Client: How does the starting nanobody sit on its target, a bacterial glyoxalase/bleomycin resistance protein/dioxygenase?

The target: MIEPGKNIAIKVPLHKWEETVAYYRDRVGLKVTKELKNSIGFSFGNMTLWIDRVEQQSQVDIWLELFTDDPDKAIETLGSPVRDELEPLDDVNGHWTSDPAGVILLVRNE

The starting nanobody: QVQLVESGGGSVQAGGSLRLSCAASGVKYEIDEMGWFRQAPGKQREFVAAIKWVGGTTYYADSVKGRFTITRDNAKNTMYLQMDSLKPEDTAVYYCNAIIHRFPFEEYEYWGQGTQVTVSS

In silico complex, binder last:
């Protein structure tokens, strides 16, 4: 079974990052729960909304987390390409993939 | 592998000073926070001080406020604890602690091996 995860990341180009963080912090009024050099985490219901700064991207991109007890089976069920070159999964049992719209998915154990 | 190495422990007389260091190596992700805990013989490990890596906000246990100062050097992945006006009750093994954010959404806690601080009357 595949279930929603706890994390959403919006990958934001370097030149838009500060104003996007300020938008969610000051105008939307979301609570900052984590402050890192290249990423700000906001409380977002039962999830964390991450606004991540990326240097080599001209367009906004969305990365979603999904939970499963069997990531290999989940990838087979989803029928989408494995994208494990995107980021290391050192301590996570999971796979990167993308949906038909190009949204990046992390499918992992909880 | 992340490794935390403490140094600077030793013996001093009451009223003296020591400076502890903790160097983090093998960090491929972002440090969220580093801190110091201590454990005296026969007692539970207790919080001493912590520092957020971004922004530098510091936190201290009440028992050390005004006497201990935590700082960090982001470029060297090293934190320091300046311990002034030491008392015999500060005698303990001091442990370095780090909370490291591992992409894609994970945090892990790491501990050093500890360094002995002895304060004699």
């Amino acid at each position: 079974m595949i279930e929603p995860g706890k994390n959403i990341a919006i990958k934001v180009p370097l030149h838009k990052w500060e104003e996007t963080v300020a938008y969610y912090r000051d105008r939307v009024g979301l609570k900052v729960t984590k402050e890192l050099k290249n990423s700000i985490g906001f409380s977002f219901g039962n999830m964390t909304l991450w606004i991540d700064r990326v240097e080599q991207q001209s367009q906004v991109d969305i990365w979603l987390e999904l939970f499963t007890d069997d990531p290999d089976k989940a990838i087979e069920t989803l029928g989408s390409p494995v994208r494990d070159e995107l980021e290391p999964l050192d301590d996570v049992n999971g796979h990167w993939t993308s949906d038909p719209a190009g949204v990046i998915l992390l499918v992992r154990n909880e | 592998q992340v490794q935390l190495v403490e140094s600077g422990g030793g013996s001093v007389q009451a009223g003296g000073s020591l400076r502890l260091s903790c160097a983090a190596s093998g960090v491929k992700y972002e440090i969220d926070e580093m801190g110091w805990f201590r454990q005296a013989p026969g007692k539970q490990r207790e919080f001493v001080a912590a520092i957020k890596w971004v922004g530098g906000t510091t936190y201290y246990a009440d028992s050390v406020k005004g006497r201990f100062t935590i700082t960090r050097d982001n470029a060297k992945n090293t934190m320091y604890l300046q311990m002034d006006s030491l008392k015999p009750e500060d005698t303990a093994v001091y442990y370095c602690n780090a909370i490291i954010h591992r992409f894609p959404f994970e945090e892990y806690e790491y501990w050093g091996q500890g360094t002995q601080v002895t304060v004699s009357s």

Consultant: The structures and outcomes I describe are computed, so take them as plausible but unverified predictions. Numbering is sequential along each chain, without an antibody scheme.

The binder's CDR3 lays Pro104 and Phe105 across target strands bearing Trp50, Trp96 and Leu106. Around them, binder Arg102 pairs with target Asp91, Glu106 with target Arg108, and Asp32 and Glu107 with target Lys34. CDR1 and CDR2 meet the target around Leu36. Each step mutates the best binder so far, which I call the reference.

Client: Up, down, or flat: binding after Tyr29Ser?

Consultant: Flat, by prediction. In CDR1, Tyr29 hydrogen-bonds to target Asp90, while the shorter serine finds no lasting partner. That bond seems to be worth little. The starting design remains the reference.

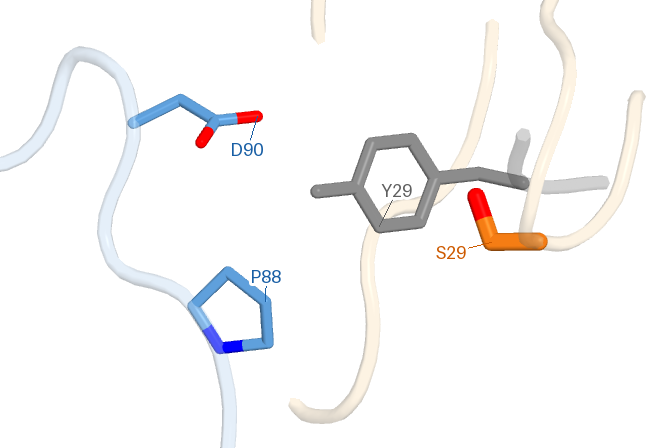
Tyr29Ser near target Pro88 and Asp90, with the old side chain gray, the new one orange and target residues blue. Throughout, dashed lines are the polar contacts of just the one model drawn; the text follows the consensus of the predictions, so the two can differ.

Client: Should I expect Glu30Asp+Tyr108Lys to boost binding?

Consultant: Yes, a boost is likely, and this becomes the reference. In CDR1, Asp30 trades glutamate's hydrogen bond to the target's Lys37 backbone for bonds to Asn38 and its backbone. In CDR3, Tyr108 only rests against target Asp91, whereas lysine adds a salt bridge. Either mutation could be responsible.

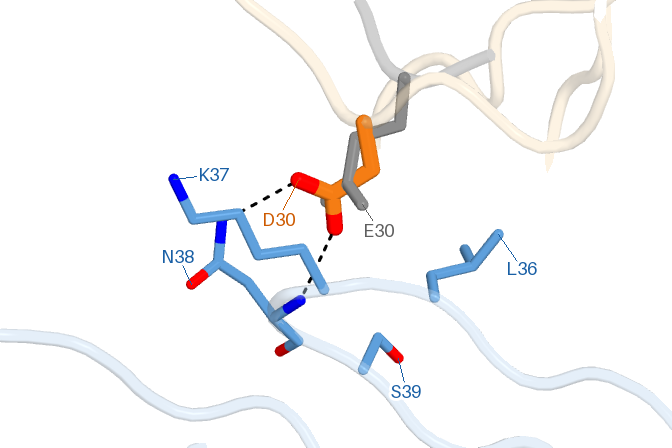
Glu30Asp beside target Leu36, Lys37 and Asn38.

Client: Can you tell me whether Pro104Ser damages the interface?

Consultant: No, it likely benefits binding, so we carry it forward. Proline in CDR3 lies against target Trp96 and Leu106. Serine instead meets target Trp50 and hydrogen-bonds to Asp52, while binder Phe103 picks up Leu106. A small hydroxyl suits that carboxylate, and removing proline's ring may let the loop settle differently.

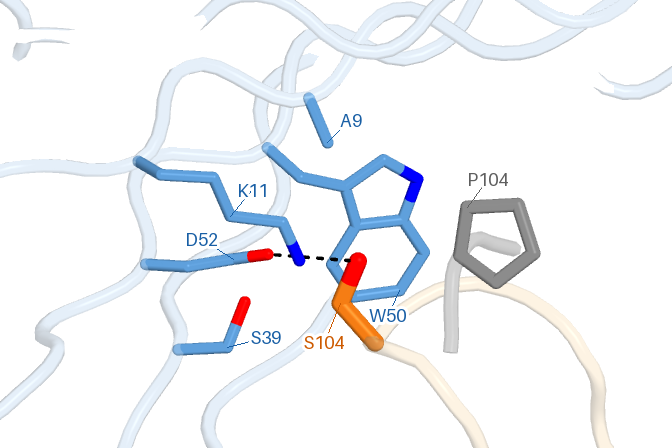
Pro104Ser near target Trp50 and Asp52, with the old binder laid onto the new pose.

Client: Is the interaction likely to be reinforced by Lys52Ser+Ser104Pro?

Consultant: No, likely badly undermined. Serine in CDR2 removes a positive charge near target Lys34 but gains no stable contact. Proline returns to target Trp96 and Leu106, giving up the Asp52 bond. Undoing the previous step probably explains part of the loss, though Lys52Ser may contribute.

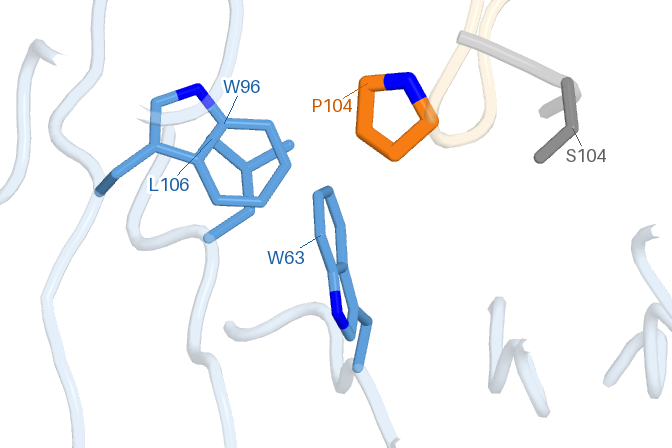
Ser104Pro near target Trp63, Trp96 and Leu106, with the old binder laid onto the new pose.

Client: What verdict would you give Tyr29Phe+Asp30Glu?

Consultant: Unfavourable; predicted binding goes down. In this reference Tyr29 hydrogen-bonds to target Glu87, and phenylalanine, lacking the hydroxyl, lies against Leu36 instead. Glu30 keeps the bonds to target Asn38 and adds one to the Lys37 backbone. These contacts don't clearly explain the decline.

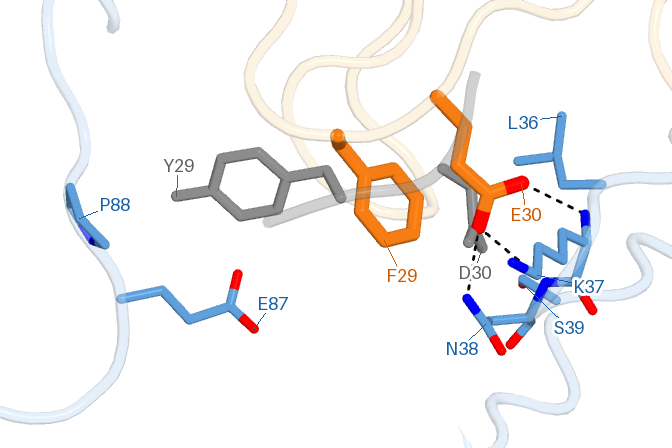
Tyr29Phe+Asp30Glu with target Leu36, Lys37, Asn38 and Glu87.

Client: Does His101Asp+Phe103Lys+Ser104Ile favour binding or disfavour it?

Consultant: The prediction strongly disfavours it. In CDR3, Asp101 gains a salt bridge to target Lys34 but loses histidine's contact with Trp50. Lys103 abandons phenylalanine's place against target Glu87, Trp96 and Leu106 and brings a positive charge near Lys11. Ile104 touches target Trp63 but cannot bond to Asp52. Binder Phe105 also leaves target Ala9 and Trp50, so the central packing appears disrupted.

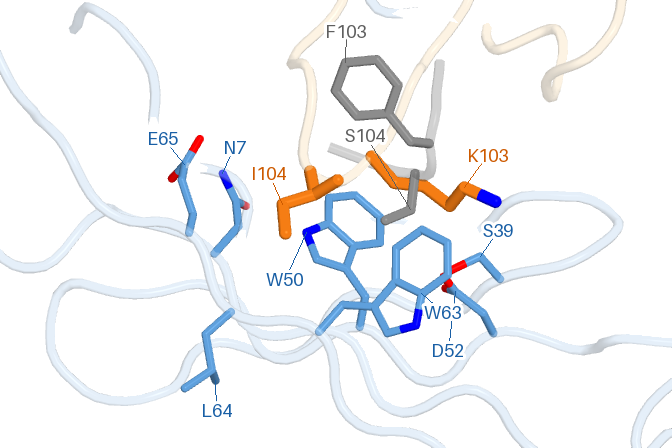
Phe103Lys+Ser104Ile near target Trp50, Asp52 and Trp63, with the old binder laid onto the new pose.

Client: Up, down, or flat after Arg102Asp+Phe103Leu?

Consultant: Down, in the model. Arg102 in CDR3 forms salt bridges with target Asp90 and Asp91 and bonds to the Leu89 backbone. Aspartate replaces all that with a like charge near Asp91, while the smaller Leu103 loses target Leu106. Repulsion and thinner packing may both matter, despite a new bridge from binder Lys28 to target Asp90.

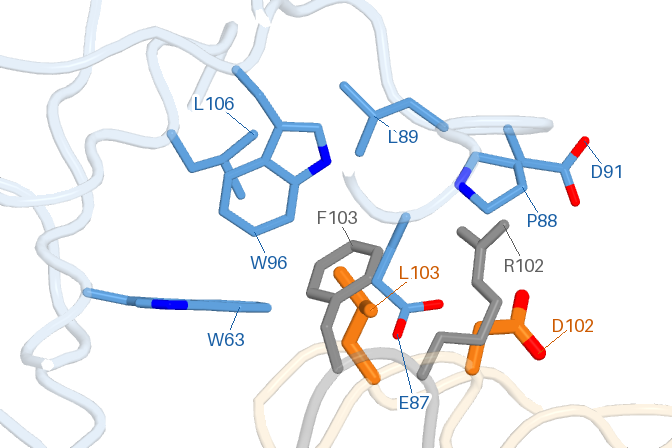
Phe103Leu+Arg102Asp with target Asp91, Trp96 and Leu106.

Client: Should I expect a boost from Tyr29Arg+His101Thr+Ser104Tyr?

Consultant: No, expect a steep decline. Arg29 gains salt bridges to target Glu87 and Asp90, Thr101 hydrogen-bonds to Lys34, and Tyr104 bonds to Lys11 and Asp52. However, position 101 loses target Trp50, and binder Asp30 lets go of target Asn38. The bulkier residues may displace the loops, though the new contacts alone would not suggest such a fall.

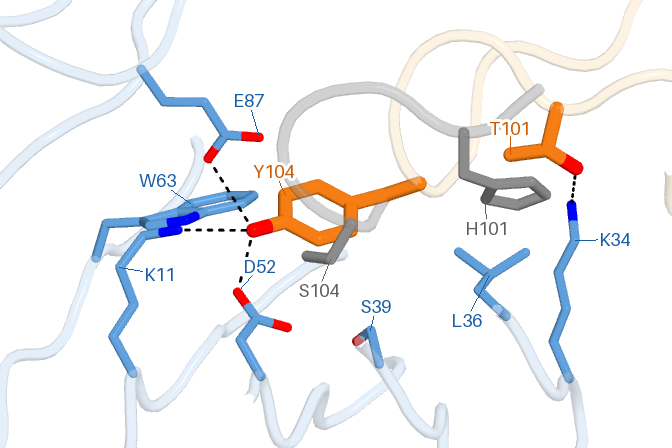
Ser104Tyr+His101Thr with target Lys11, Lys34 and Asp52.

Client: Does Arg102Pro+Lys108Tyr damage the interface?

Consultant: Yes, binding likely suffers. Both CDR3 positions give up their salt bridges to the target's acidic loop. Pro102 merely touches target Asp91, and Tyr108 rests on it and bonds to its backbone. Leaving that loop without either positive partner is a plausible cause.

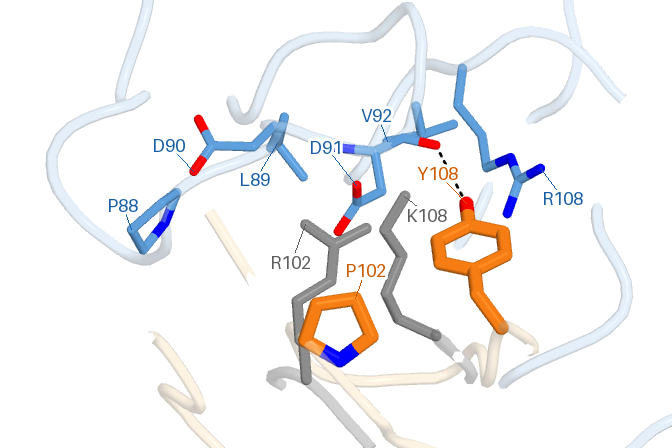
Arg102Pro+Lys108Tyr beside target Asp90 and Asp91.

Client: Is the interaction likely to be reinforced by Lys52Thr+His101Ala+Glu106Ile?

Consultant: No, likely undermined. Thr52 in CDR2 has no lasting contact, and Ala101 keeps target Leu36 but loses Lys34 and Trp50. In CDR3, Ile106 lies against target Val92 and Leu106, forfeiting glutamate's salt bridge to Arg108. Removing like charges near target Lys34 and Glu65 apparently doesn't make up for those losses.

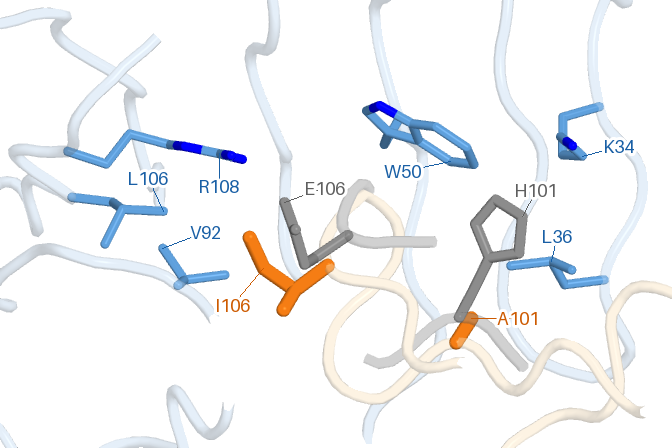
Glu106Ile+His101Ala with target Leu36, Trp50, Val92 and Arg108.

Client: What is your verdict on Arg102Asp+Ser104Tyr+Phe105Tyr?

Consultant: Unfavourable; modelled binding goes down, and the pose shifts. Asp102 holds none of arginine's contacts. Tyr104 moves to the target's Pro88 and Leu89 backbone, while Tyr105 takes over the Asp52 bond, adds one to Lys11 and leaves Glu65 and Leu106. CDR3 seems to accommodate the larger side chains by rearranging.

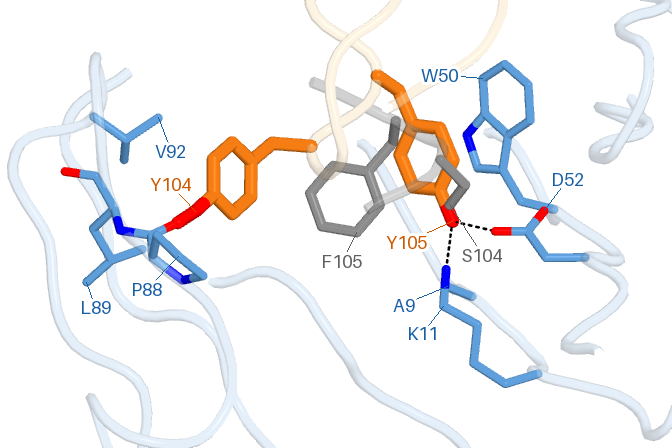
Phe105Tyr+Ser104Tyr with target Lys11, Asp52, Pro88 and Leu89.

Client: Does Lys108Phe favour binding or disfavour it?

Consultant: It is predicted to disfavour it. Phenylalanine touches target Asp91 and Val92 but cannot keep lysine's salt bridge to Asp91. As a lone mutation, it is good evidence that this CDR3 position is better served by positive charge than by aromatic packing.

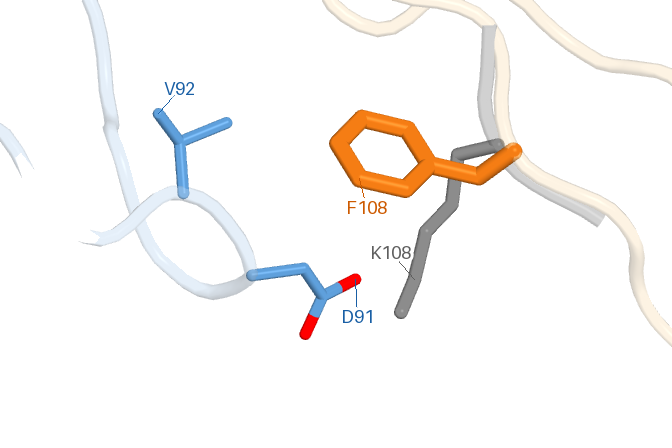
Lys108Phe beside target Asp91 and Val92.

Client: Up, down, or flat with Arg102Trp+Ser104Met?

Consultant: Down is the prediction. Trp102 leans on target Asp90 without arginine's salt bridges. Met104 reaches target Ala9 and Trp63 but leaves Trp50 and Asp52. Both exchange polar bonds for hydrophobic bulk, which probably suits these acidic partners poorly.

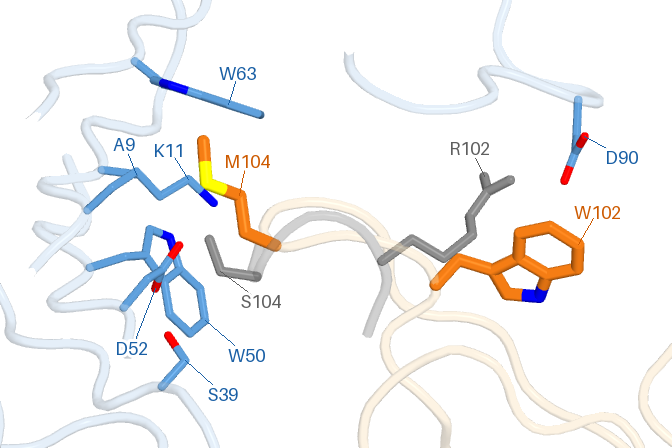
Ser104Met+Arg102Trp with target Ala9, Asp52, Trp63 and Asp90.

Client: Should I expect Asp32Asn+Ser104Asp+Phe105Thr to boost binding?

Consultant: No, expect a large decline. The model cannot place this binder reliably, so I can only reason from the old contacts. Asn32 in CDR1 lacks the charge that pairs with target Lys34, and Asp104 would face another acid, target Asp52. Threonine is too small to cover Phe105's patch of target Asn7, Ala9, Trp50, Glu65 and Leu106.

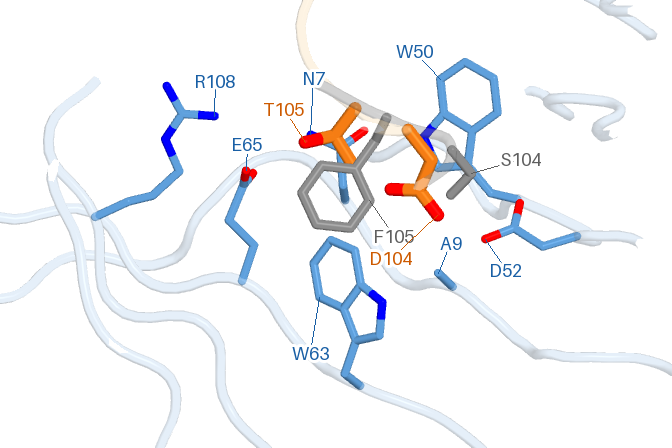
Phe105Thr+Ser104Asp with target Ala9, Trp50 and Asp52.

Client: Would you say Asp30Glu+Val54Ser damages the interface?

Consultant: Yes, binding likely suffers. Glu30 retains the bonds to target Asn38 and adds Lys37. In CDR2, valine sits against target Glu35 and Leu36, which serine only grazes. Lost packing is a reasonable explanation, but both steps that restore Glu30 decline, so its extra length may also cost something.

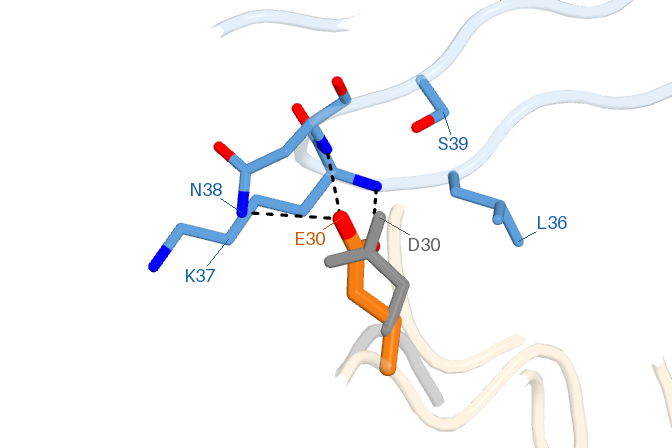
Asp30Glu beside target Leu36, Lys37 and Asn38.

Client: Is the interaction likely to be reinforced by Asp30Ala+Phe105Leu?

Consultant: No, likely severely undermined. Ala30 keeps target Leu36 but loses the bonds to Asn38. Leu105 gains target Trp96 while leaving Ala9 and Trp50, and binder Ser104 loses target Trp50 and Asp52 too. The phenyl ring may help hold its neighbour in place, though the CDR1 loss could matter as much.

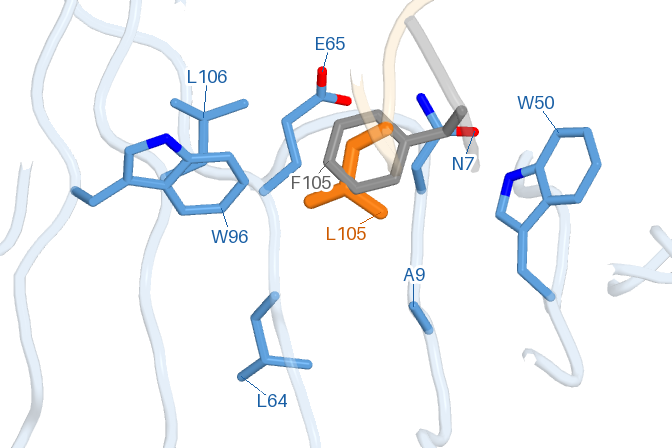
Phe105Leu with target Ala9, Trp50, Trp96 and Leu106.

Client: What verdict would you give Asp32Glu+Arg102His+Phe103Trp?

Consultant: Favourable; predicted binding goes up, making this the reference. Glu32 preserves the salt bridge to target Lys34. Trp103 keeps phenylalanine's contacts and extends to target Trp63, which binder Phe105 now touches too. His102 only brushes target Glu87 and Asp90, so arginine's bridges are dispensable here. Fuller aromatic packing may explain the gain, but no variant separates these mutations.

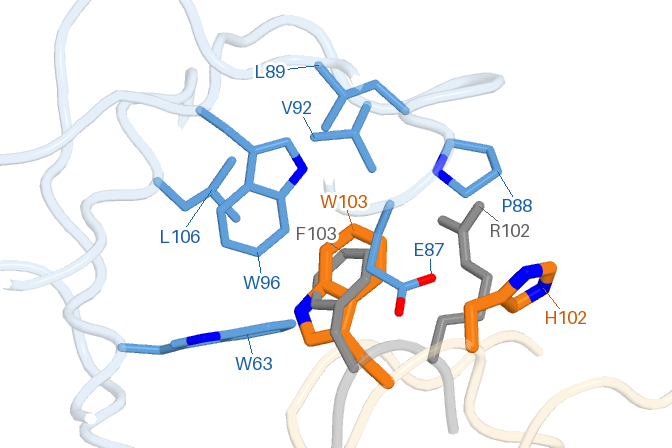
Phe103Trp+Arg102His with target Trp63, Glu87, Trp96 and Leu106.

Client: Does Ile31Gln+Glu32Trp+Glu106Leu favour binding or disfavour it?

Consultant: It heavily disfavours it in the model, which finds no trustworthy placement. Ile31 in CDR1 has only a glancing contact with target Leu36, but Glu32 and Glu106 pair with target Lys34 and Arg108. Replacing both acids with hydrophobic residues plausibly removes important anchors.

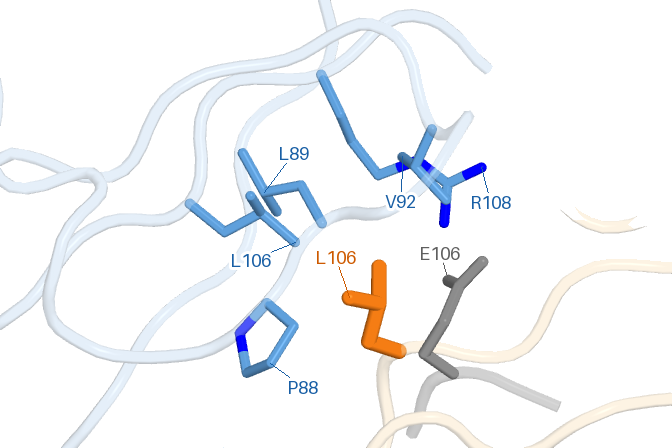
Glu106Leu near target Val92, Leu106 and Arg108.

Client: Up, down, or flat: binding after Glu106Asp?

Consultant: Down, by prediction. Glutamate rests on target Val92 and forms a salt bridge with Arg108, while aspartate, one carbon shorter, scarcely reaches either. Binder Lys108 also ends up near the like charge of target Arg108. This CDR3 position seems to need reach as well as charge.

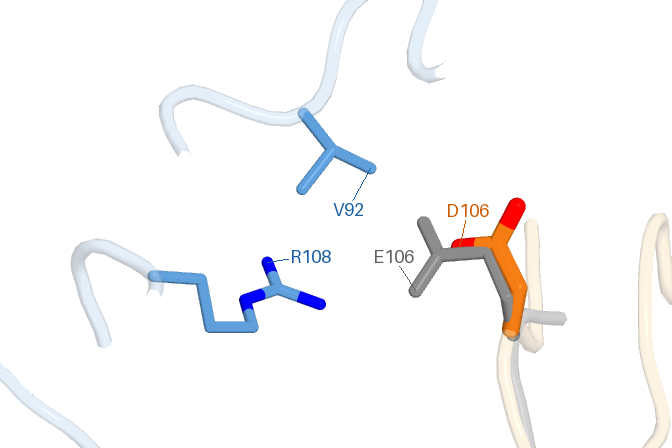
Glu106Asp beside target Val92 and Arg108.

Client: Which design comes out best overall?

Consultant: The one carrying Glu30Asp+Asp32Glu+Arg102His+Phe103Trp+Pro104Ser+Tyr108Lys. It is predicted to bind far better than the start, with a confidently modelled interface.

Its sequence: QVQLVESGGGSVQAGGSLRLSCAASGVKYDIEEMGWFRQAPGKQREFVAAIKWVGGTTYYADSVKGRFTITRDNAKNTMYLQMDSLKPEDTAVYYCNAIIHHWSFEEKEYWGQGTQVTVSS

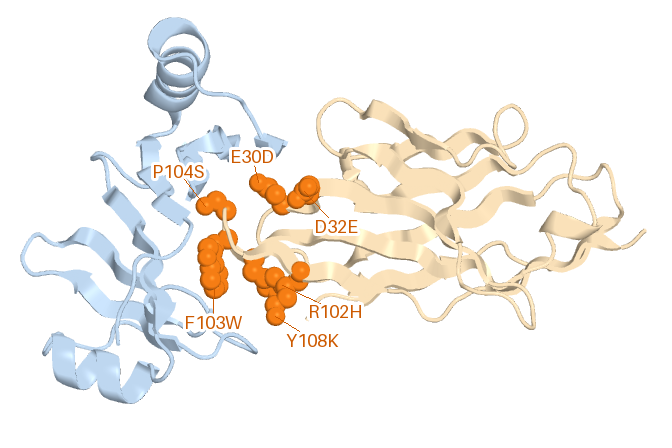
The final complex, with the target pale blue, the binder pale orange and side chains that differ from the start as orange spheres.

Client: So what does this target want from a binder?

Consultant: The predictions favour an aromatic CDR3 centre ringed by matched charges. Binder Trp103 and Phe105 cover the target's Trp50, Trp63, Trp96 and Leu106, with His101 against Leu36 and Trp50. Between the aromatics, the small Ser104 bonds to target Asp52. Around them, the binder does best with a full-length glutamate at 106 for target Arg108, lysine at 108 for target Asp91, and acids at 32 and 107 for target Lys34. Binder Asp30 holds target Asn38, and Val54 covers target Leu36.

The predictions argue against proline or bulk at binder position 104, shortening Glu106 and making Lys108 aromatic. Shrinking the central aromatics, removing the flanking acids or putting an acid at 102 also looks costly, though that evidence comes from combined mutations. Position 29 tolerates serine in the starting design, and 102 can do without arginine. Extra contacts alone are a poor guide when they come at the expense of these anchors.